The target was an AraC family transcriptional regulator from Alphaproteobacteria.

Target sequence, possibly a single domain: MGTVCEAIYADPADPRGSEAWGAELGMSGRTLARRFEAELGMSFRSWRRRLRLFKAIELLGGGMDVTQTAMELGYGSSSAFIYAFRTDMGCGPQTYMRGRMMSLVTR

Starting nanobody, numbered sequentially along the chain: EVQLLESGGGLVQPGGSLRLSCAASGRTFGVFAMGWFRQAPGKGREFVATISGSGSRTYYGDSVKGRFTISRDNSKNTAYLQMNSLRAEDTAVYYCAAGFLRRYGSGVTDNPKYWGQGTQVTVSS

Folding the sequences together gives this model.
Amino acid sequence: MGTVCEAIYADPADPRGSEAWGAELGMSGRTLARRFEAELGMSFRSWRRRLRLFKAIELLGGGMDVTQTAMELGYGSSSAFIYAFRTDMGCGPQTYMRGRMMSLVTR
Amino acid sequence: EVQLLESGGGLVQPGGSLRLSCAASGRTFGVFAMGWFRQAPGKGREFVATISGSGSRTYYGDSVKGRFTISRDNSKNTAYLQMNSLRAEDTAVYYCAAGFLRRYGSGVTDNPKYWGQGTQVTVSS
């Protein structure tokens, strides 16, 4: 699973799910999903979603706009990205980044 | 472990076409991004093209954009570089490389994990 995680870390927009990744590794999608959860402690989908959010914060912090960030992370639209971000983080990306900048200044 | 073997190099007239192939050994081919680099005599290594592991994203150097096309077939463990409208300045040794993408928007890694031996492309009248 480490090599799969390294590949997805390098290209979070990779569209391949558990079945496609299983095919690359010579196993069924179900087997890959089971091993992934056993080794990583969460589902493949949850892990990739969390990774995409961490990379989103990195890209936005480096000055990339929301639309381009959504595209670079494999979302179909800015709205889809904003929805996913808000669902997991509790606020939109620009609101989160504004609060994060305030935290850096006060610390 | 991945071993890479290039083929398809040769002599071609200006305006001609060549297709380079890079056959990879190993069962994790589709995990890696694949790239092509080139080195002309007396010059440093130049980035040519990169394709993501899934094949869904491609990146090109400015000097080849619009003329070269990178592709891959993960079922055959092979990457390809289609070179059209070749010019004398395309003359170089072309290297296949495998690794991970380093930066969003660039698609290039400075230190790919695996390299082929190179294949000579010569564009001459």

Every structure described here, and every gain or loss in binding, was a computational estimate rather than a measurement.

The first trial mutated the nanobody's arginine 57 to asparagine, phenylalanine 100 to histidine, leucine 101 to valine and tyrosine 104 to asparagine. The target was predicted to be bound far worse than by the starting design, which remained the working design. No reliable complex emerged. Losing Arg57's salt bridge to target Glu72 while shrinking or polarizing three CDR3 packing residues probably removed too much at once.

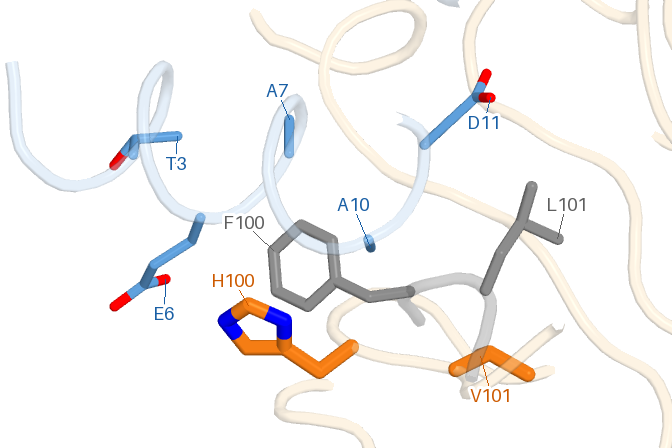
Phenylalanine 100 to histidine and leucine 101 to valine near target Glu6, Ala7, Ala10 and Asp11, with old side chains gray, new ones orange and target residues blue. Here and below, any dashes link polar atoms that lie close in one sampled model; the discussion ignores those that don't recur across predictions.

With glycine 30 to leucine and serine 54 to glycine, modelled association was strongly disfavored relative to the working design. The binder could not be placed reliably. In CDR1, Gly30's backbone had hydrogen-bonded to target Arg16 and Glu24, while Ser54 in CDR2 had rested against target Pro15 and Arg16. Either mutation could have disturbed this patch.

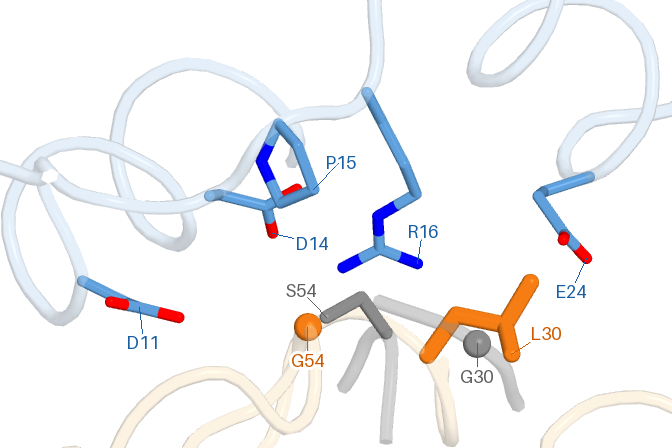
Glycine 30 to leucine and serine 54 to glycine near target Pro15, Arg16 and Glu24.

The model indicated that serine 56 to tyrosine, arginine 103 to lysine, tyrosine 104 to isoleucine and serine 106 to threonine strengthened the interface, and this became the working design. Ser56 had touched only target Pro15, whereas the tyrosine lay along the target loop at Asp11, Ala13, Asp14 and Pro15 and hydrogen-bonded to Asp11. Position 104 traded target Leu59 for Glu72, and positions 103 and 106 made no lasting contact. Tyr56 was the likeliest contributor, though it was not tested alone.

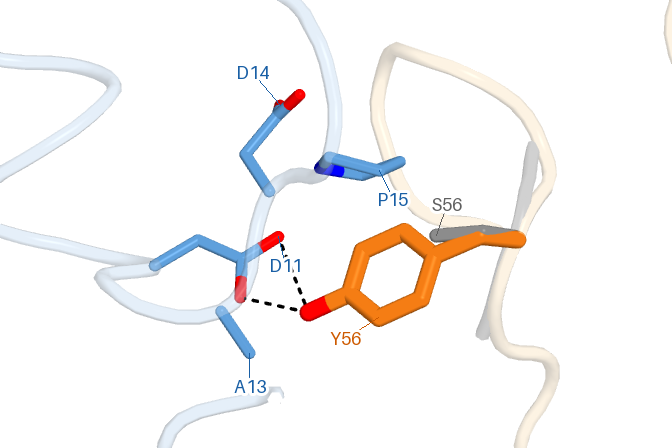
Serine 56 to tyrosine beside target Asp11, Ala13, Asp14 and Pro15.

Following serine 54 to threonine and tyrosine 56 to arginine, predicted binding fell far below that of the working design. Thr54 still met target Arg16, but Arg56 kept only target Pro15. New salt bridges from binder Arg57 and Lys113 to target Asp11 and Glu6 apparently could not replace the ring's packing and hydrogen bond.

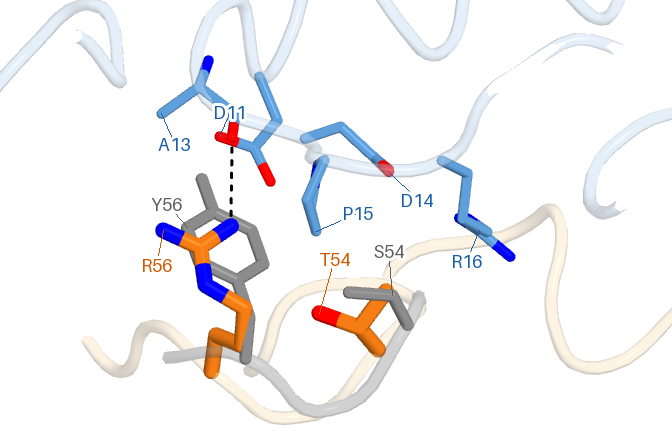
Tyrosine 56 to arginine and serine 54 to threonine near target Asp11, Pro15 and Arg16.

For arginine 27 to glutamine with valine 31 to threonine, computed association was less favorable than for the working design. Position 27 stayed off the target, and Thr31 touched target Thr3 and Trp21 just as valine had. Contacts did not explain the loss, although a hydroxyl may have suited that greasy surface less than a methyl.

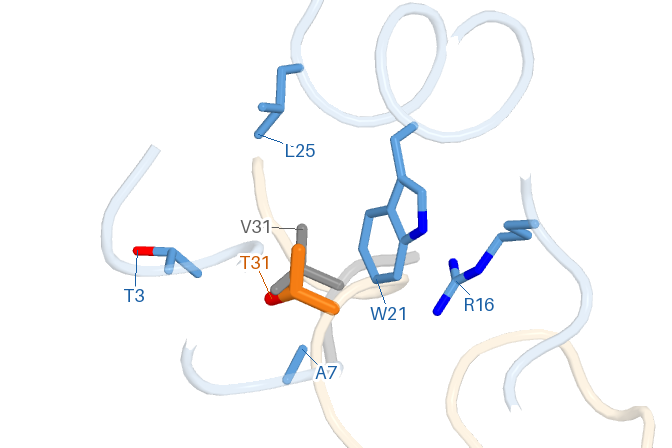
Valine 31 to threonine near target Thr3 and Trp21.

Arginine 27 to isoleucine, valine 31 to histidine, arginine 57 to lysine and arginine 102 to tyrosine greatly weakened the modelled interface relative to the working design. No dependable pose was found. Positions 27 and 102 had contributed little contact, so suspicion fell on Val31's packing and on Arg57's hydrogen bonds to the target backbone at Met71 and Glu72.

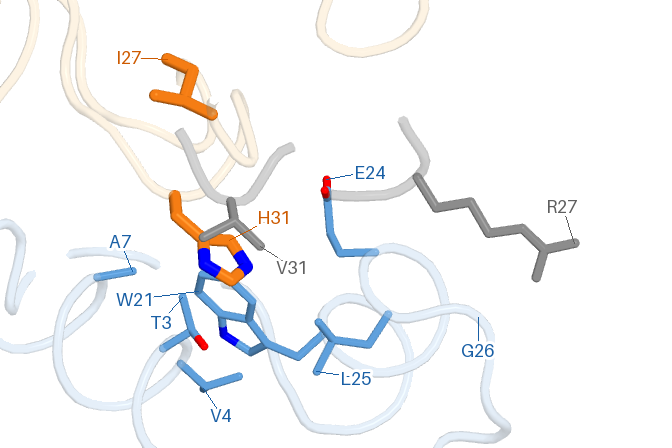
Valine 31 to histidine and arginine 27 to isoleucine, with target Thr3, Trp21 and Glu24.

After serine 54 to phenylalanine and leucine 101 to tyrosine, the target was expected to be bound much less well than by the working design. The complex was too uncertain to interpret. The original side chains had sat against target Arg16 and Asp11 respectively, where rings may not have fitted.

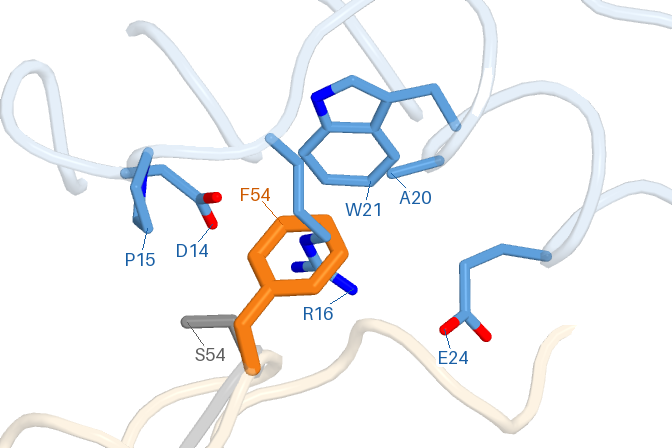
Serine 54 to phenylalanine, laid onto the earlier pose near target Pro15 and Arg16.

With serine 52 to alanine and aspartate 110 to leucine, predicted association was favored over the working design, and both mutations were carried forward. Position 52 still only grazed target Asp11, and position 110 remained out of contact. Elsewhere, binder Phe32 reached target Thr3 and binder Lys103 formed a salt bridge with target Glu72, while binder Phe100 left target Ala10. The benefit was probably indirect, perhaps through loop shape or one less negative charge near an acidic surface.

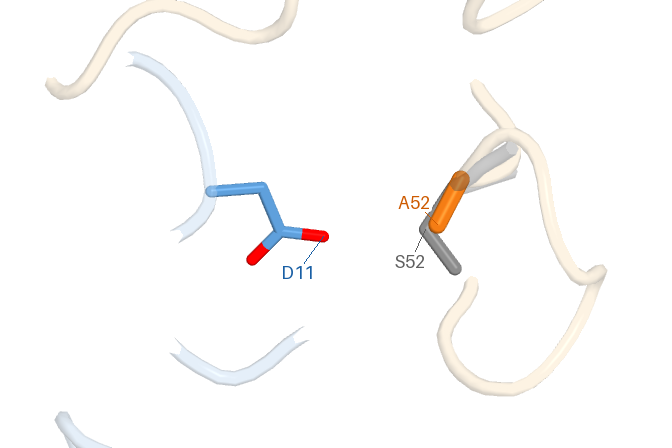
Serine 52 to alanine near target Asp11.

The model suggested that glycine 30 to isoleucine and serine 54 to tyrosine left a far weaker interface than the working design's. It found no convincing pose. Both mutations added bulk where small residues had adjoined target Arg16, making crowding a plausible cause.

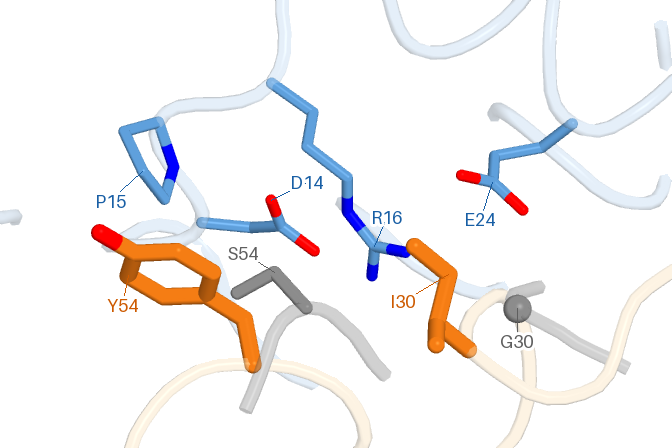
Serine 54 to tyrosine and glycine 30 to isoleucine near target Pro15, Arg16 and Glu24.

Following glycine 30 to arginine, valine 31 to isoleucine, tyrosine 56 to phenylalanine and phenylalanine 100 to tyrosine, predicted binding was far poorer than the working design's. Arg30 exchanged the backbone hydrogen bond to target Glu24 for a salt bridge. Ile31 traded target Val4 for Leu25, and Tyr100 lost target Thr3. Phe56 retained only target Pro15, suggesting that tyrosine's hydroxyl had helped seat the ring, though the other mutations clouded that reading.

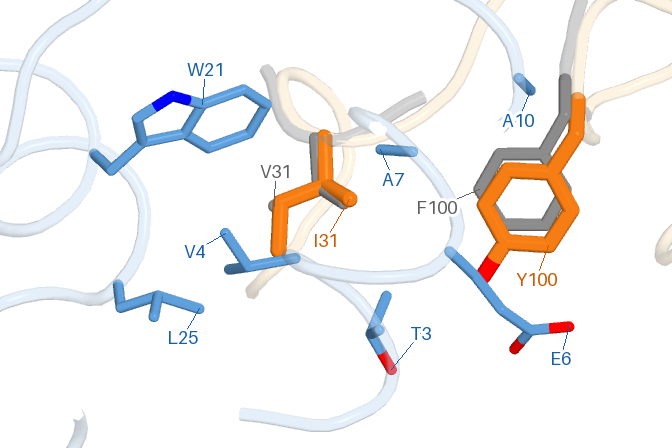
Valine 31 to isoleucine and phenylalanine 100 to tyrosine near target Thr3, Glu6, Ala7, Trp21 and Leu25.

For arginine 27 to leucine, serine 54 to phenylalanine, arginine 57 to threonine and phenylalanine 100 to tyrosine, computed association was heavily disfavored against the working design. No trustworthy complex resulted. Threonine was probably too short to preserve Arg57's hydrogen bond to the backbone of target Met71, and position 54 again carried a ring.

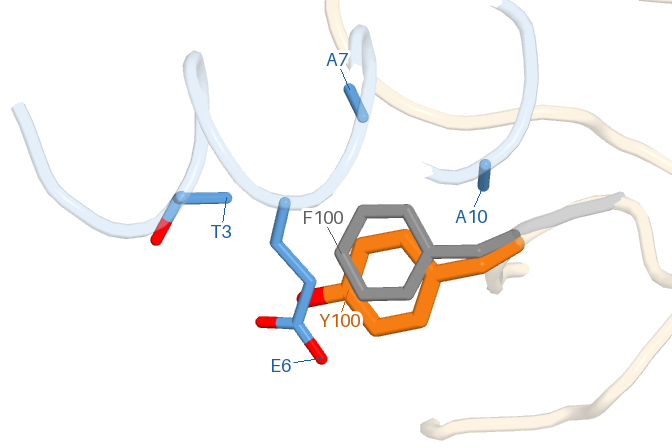
Phenylalanine 100 to tyrosine, laid onto the earlier pose near target Thr3, Glu6 and Ala7.

Arginine 27 to glycine, glycine 30 to asparagine, glycine 53 to tyrosine and phenylalanine 100 to proline sharply weakened the predicted interface compared with the working design. The binding position was unresolved. Proline removed the ring that had covered target Thr3, Glu6 and Ala7, and changing backbone flexibility in all three loops may have distorted them.

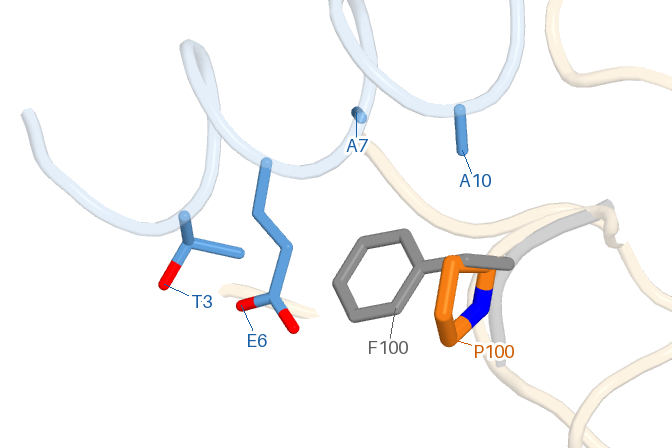
Phenylalanine 100 to proline, laid onto the earlier pose near target Thr3, Glu6 and Ala7.

After arginine 27 to tyrosine, glycine 30 to glutamate, valine 31 to glutamine and serine 54 to tyrosine, the target was predicted to be held far less well than by the working design. No pose was credible. Glu30 may have been repelled by target Glu24, and polar Gln31 replaced a hydrophobic contact with target Thr3, Val4 and Trp21.

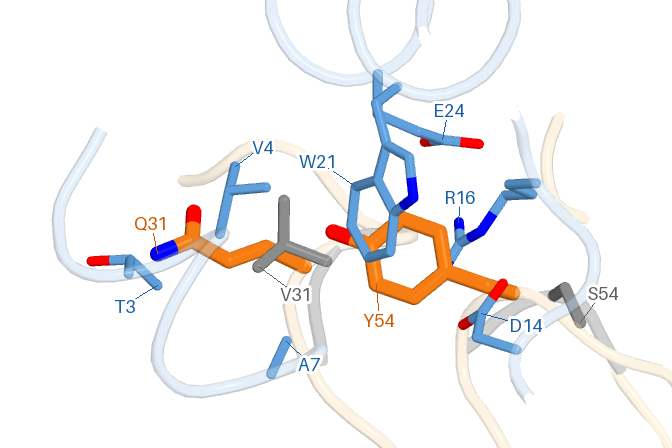
Serine 54 to tyrosine and valine 31 to glutamine, laid onto the earlier pose near target Thr3, Arg16 and Trp21.

With valine 31 to threonine and tyrosine 56 to aspartate, modelled association was much less favorable than for the working design. Thr31 lost target Val4, and binder Phe32 and Phe100 both left target Thr3. Asp56 touched only target Pro15 and brought negative charge toward a loop already bearing two aspartates. Binder Arg57 shifted from target Met71 to Asp11 and Ala13, apparently without compensating.

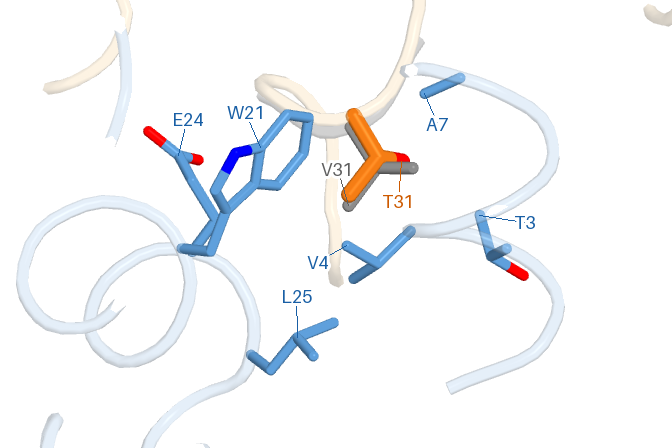
Valine 31 to threonine near target Thr3, Val4 and Trp21.

In the model, glycine 30 to valine, tyrosine 56 to phenylalanine, leucine 101 to aspartate and lysine 103 to serine severely weakened the interface relative to the working design. The complex remained undefined. The mutations removed the hydrogen-bond donor to target Asp11, put an acid where leucine had touched that aspartate, and eliminated the charge paired with target Glu72. All three plausibly hurt.

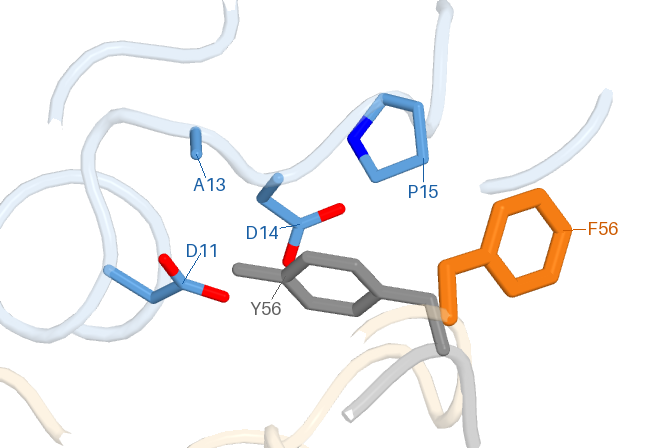
Tyrosine 56 to phenylalanine beside target Asp11, Ala13, Asp14 and Pro15.

Following valine 31 to phenylalanine and phenylalanine 100 to alanine, expected binding was far worse than for the working design. Phe31 kept valine's partners and added target Glu24 and Leu25. However, Ala100 gave up target Thr3, Glu6 and Ala7 and merely brushed Ala10, while binder Leu101 left target Asp11. Extra CDR1 contact seemingly could not replace the CDR3 ring.

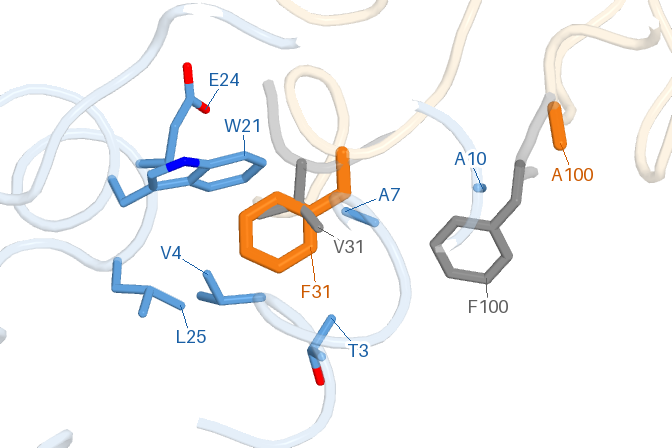
Valine 31 to phenylalanine and phenylalanine 100 to alanine near target Thr3, Ala7, Ala10, Trp21 and Leu25.

For arginine 27 to leucine with glycine 30 to phenylalanine, predicted association was strongly disfavored relative to the working design. Position 27 again made no lasting contact. Phe30 packed against target Trp21, Glu24 and Leu25 but lost its backbone hydrogen bond to Glu24, and binder Val31 came off target Trp21. The ring appeared to displace a close fit that glycine had allowed.

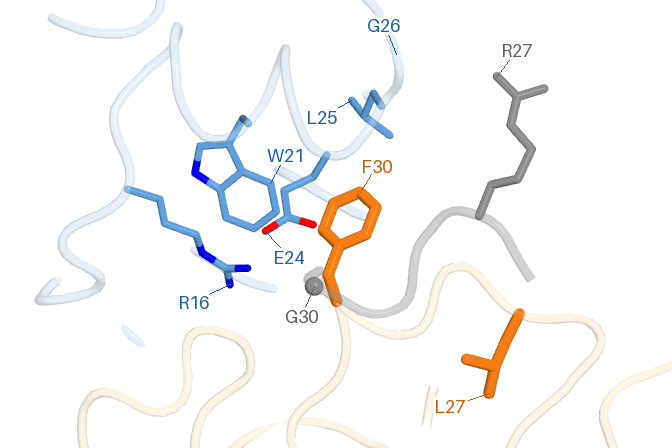
Glycine 30 to phenylalanine and arginine 27 to leucine, with target Arg16, Trp21, Glu24 and Leu25.

The model indicated that serine 54 to alanine and glycine 107 to tyrosine strengthened the interface, and the pair joined the working design. Ala54 touched target Pro15 as well as Arg16, consistent with a small methyl group suiting the proline ring. Tyr107 had no lasting target contact but may have shaped CDR3, where Lys103 gained a salt bridge to target Asp11. The two effects were not separated.

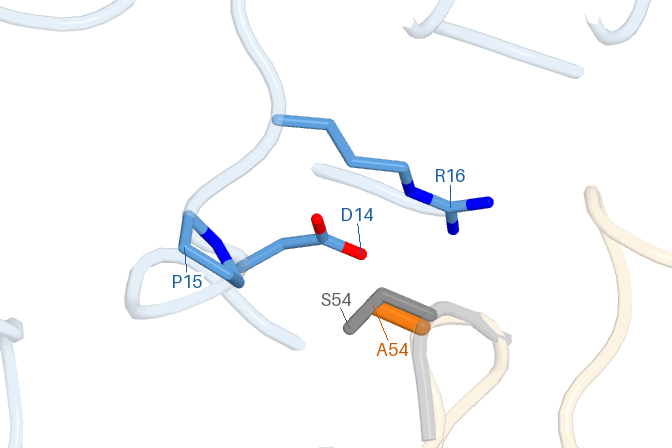
Serine 54 to alanine beside target Asp14, Pro15 and Arg16.

After alanine 54 to serine, tyrosine 56 to serine, isoleucine 104 to tyrosine and threonine 106 to serine, the target was predicted to be bound worse than by the working design. These reversions changed little contact at positions 54, 104 and 106. Ser56, however, only skimmed target Pro15, losing the loop packing and the hydrogen bonds to target Asp11 and the Asp14 backbone. That was the likeliest cost.

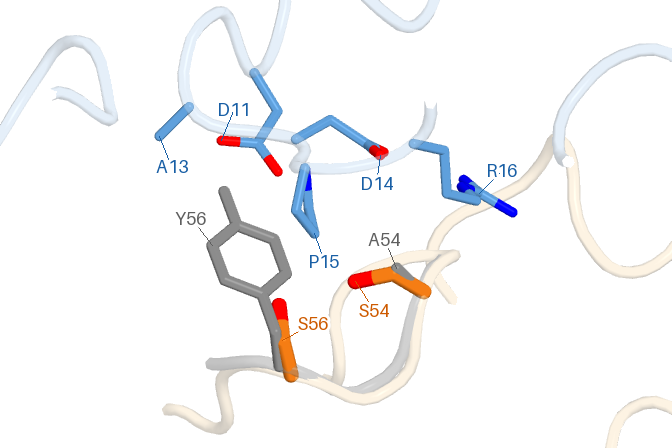
Tyrosine 56 to serine and alanine 54 to serine near target Asp11, Asp14, Pro15 and Arg16.

The best design overall was the working design that carried Ala52, Ala54, Tyr56, Lys103, Ile104, Thr106, Tyr107 and Leu110. It had a confidently modelled interface and was predicted to bind far better than the starting nanobody.

Final sequence: EVQLLESGGGLVQPGGSLRLSCAASGRTFGVFAMGWFRQAPGKGREFVATIAGAGYRTYYGDSVKGRFTISRDNSKNTAYLQMNSLRAEDTAVYYCAAGFLRKIGTYVTLNPKYWGQGTQVTVSS

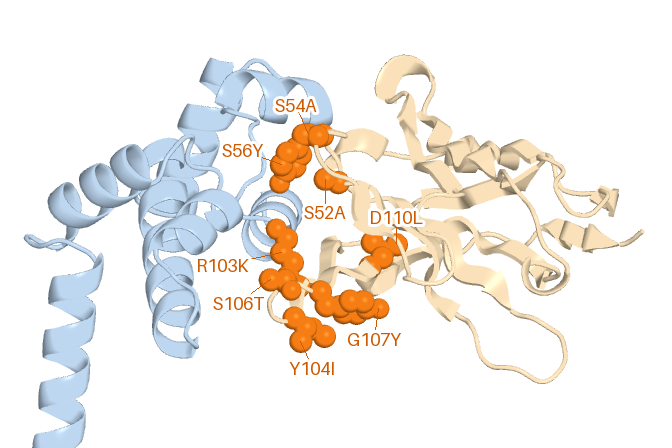
The whole final complex, with the target pale blue, the binder pale orange and side chains differing from the start as orange spheres.

The predictions favored a binder that covered the target loop from Asp11 to Arg16, with tyrosine at 56 for packing and hydrogen bonding and a small residue, alanine in the best design, at 54. On the neighboring helices they favored glycine at 30 for backbone bonds to target Arg16 and Glu24, valine at 31 against target Thr3 and Trp21, and phenylalanines at 32 and 100, the latter spanning target Thr3, Glu6 and Ala7. Binder Leu101 packed against target Asp11, binder Lys103 paired with target Asp11 and Glu72, and binder Arg57 reached the backbone of target Met71.

The predictions disfavored variants with any side chain tried at binder position 30, rings at 54, polar residues at 31, acids facing target Asp11, or replacements for binder Tyr56, Arg57 or Phe100. Because every trial combined mutations, these preferences were inferences, and added contacts were not enough when established ones were lost.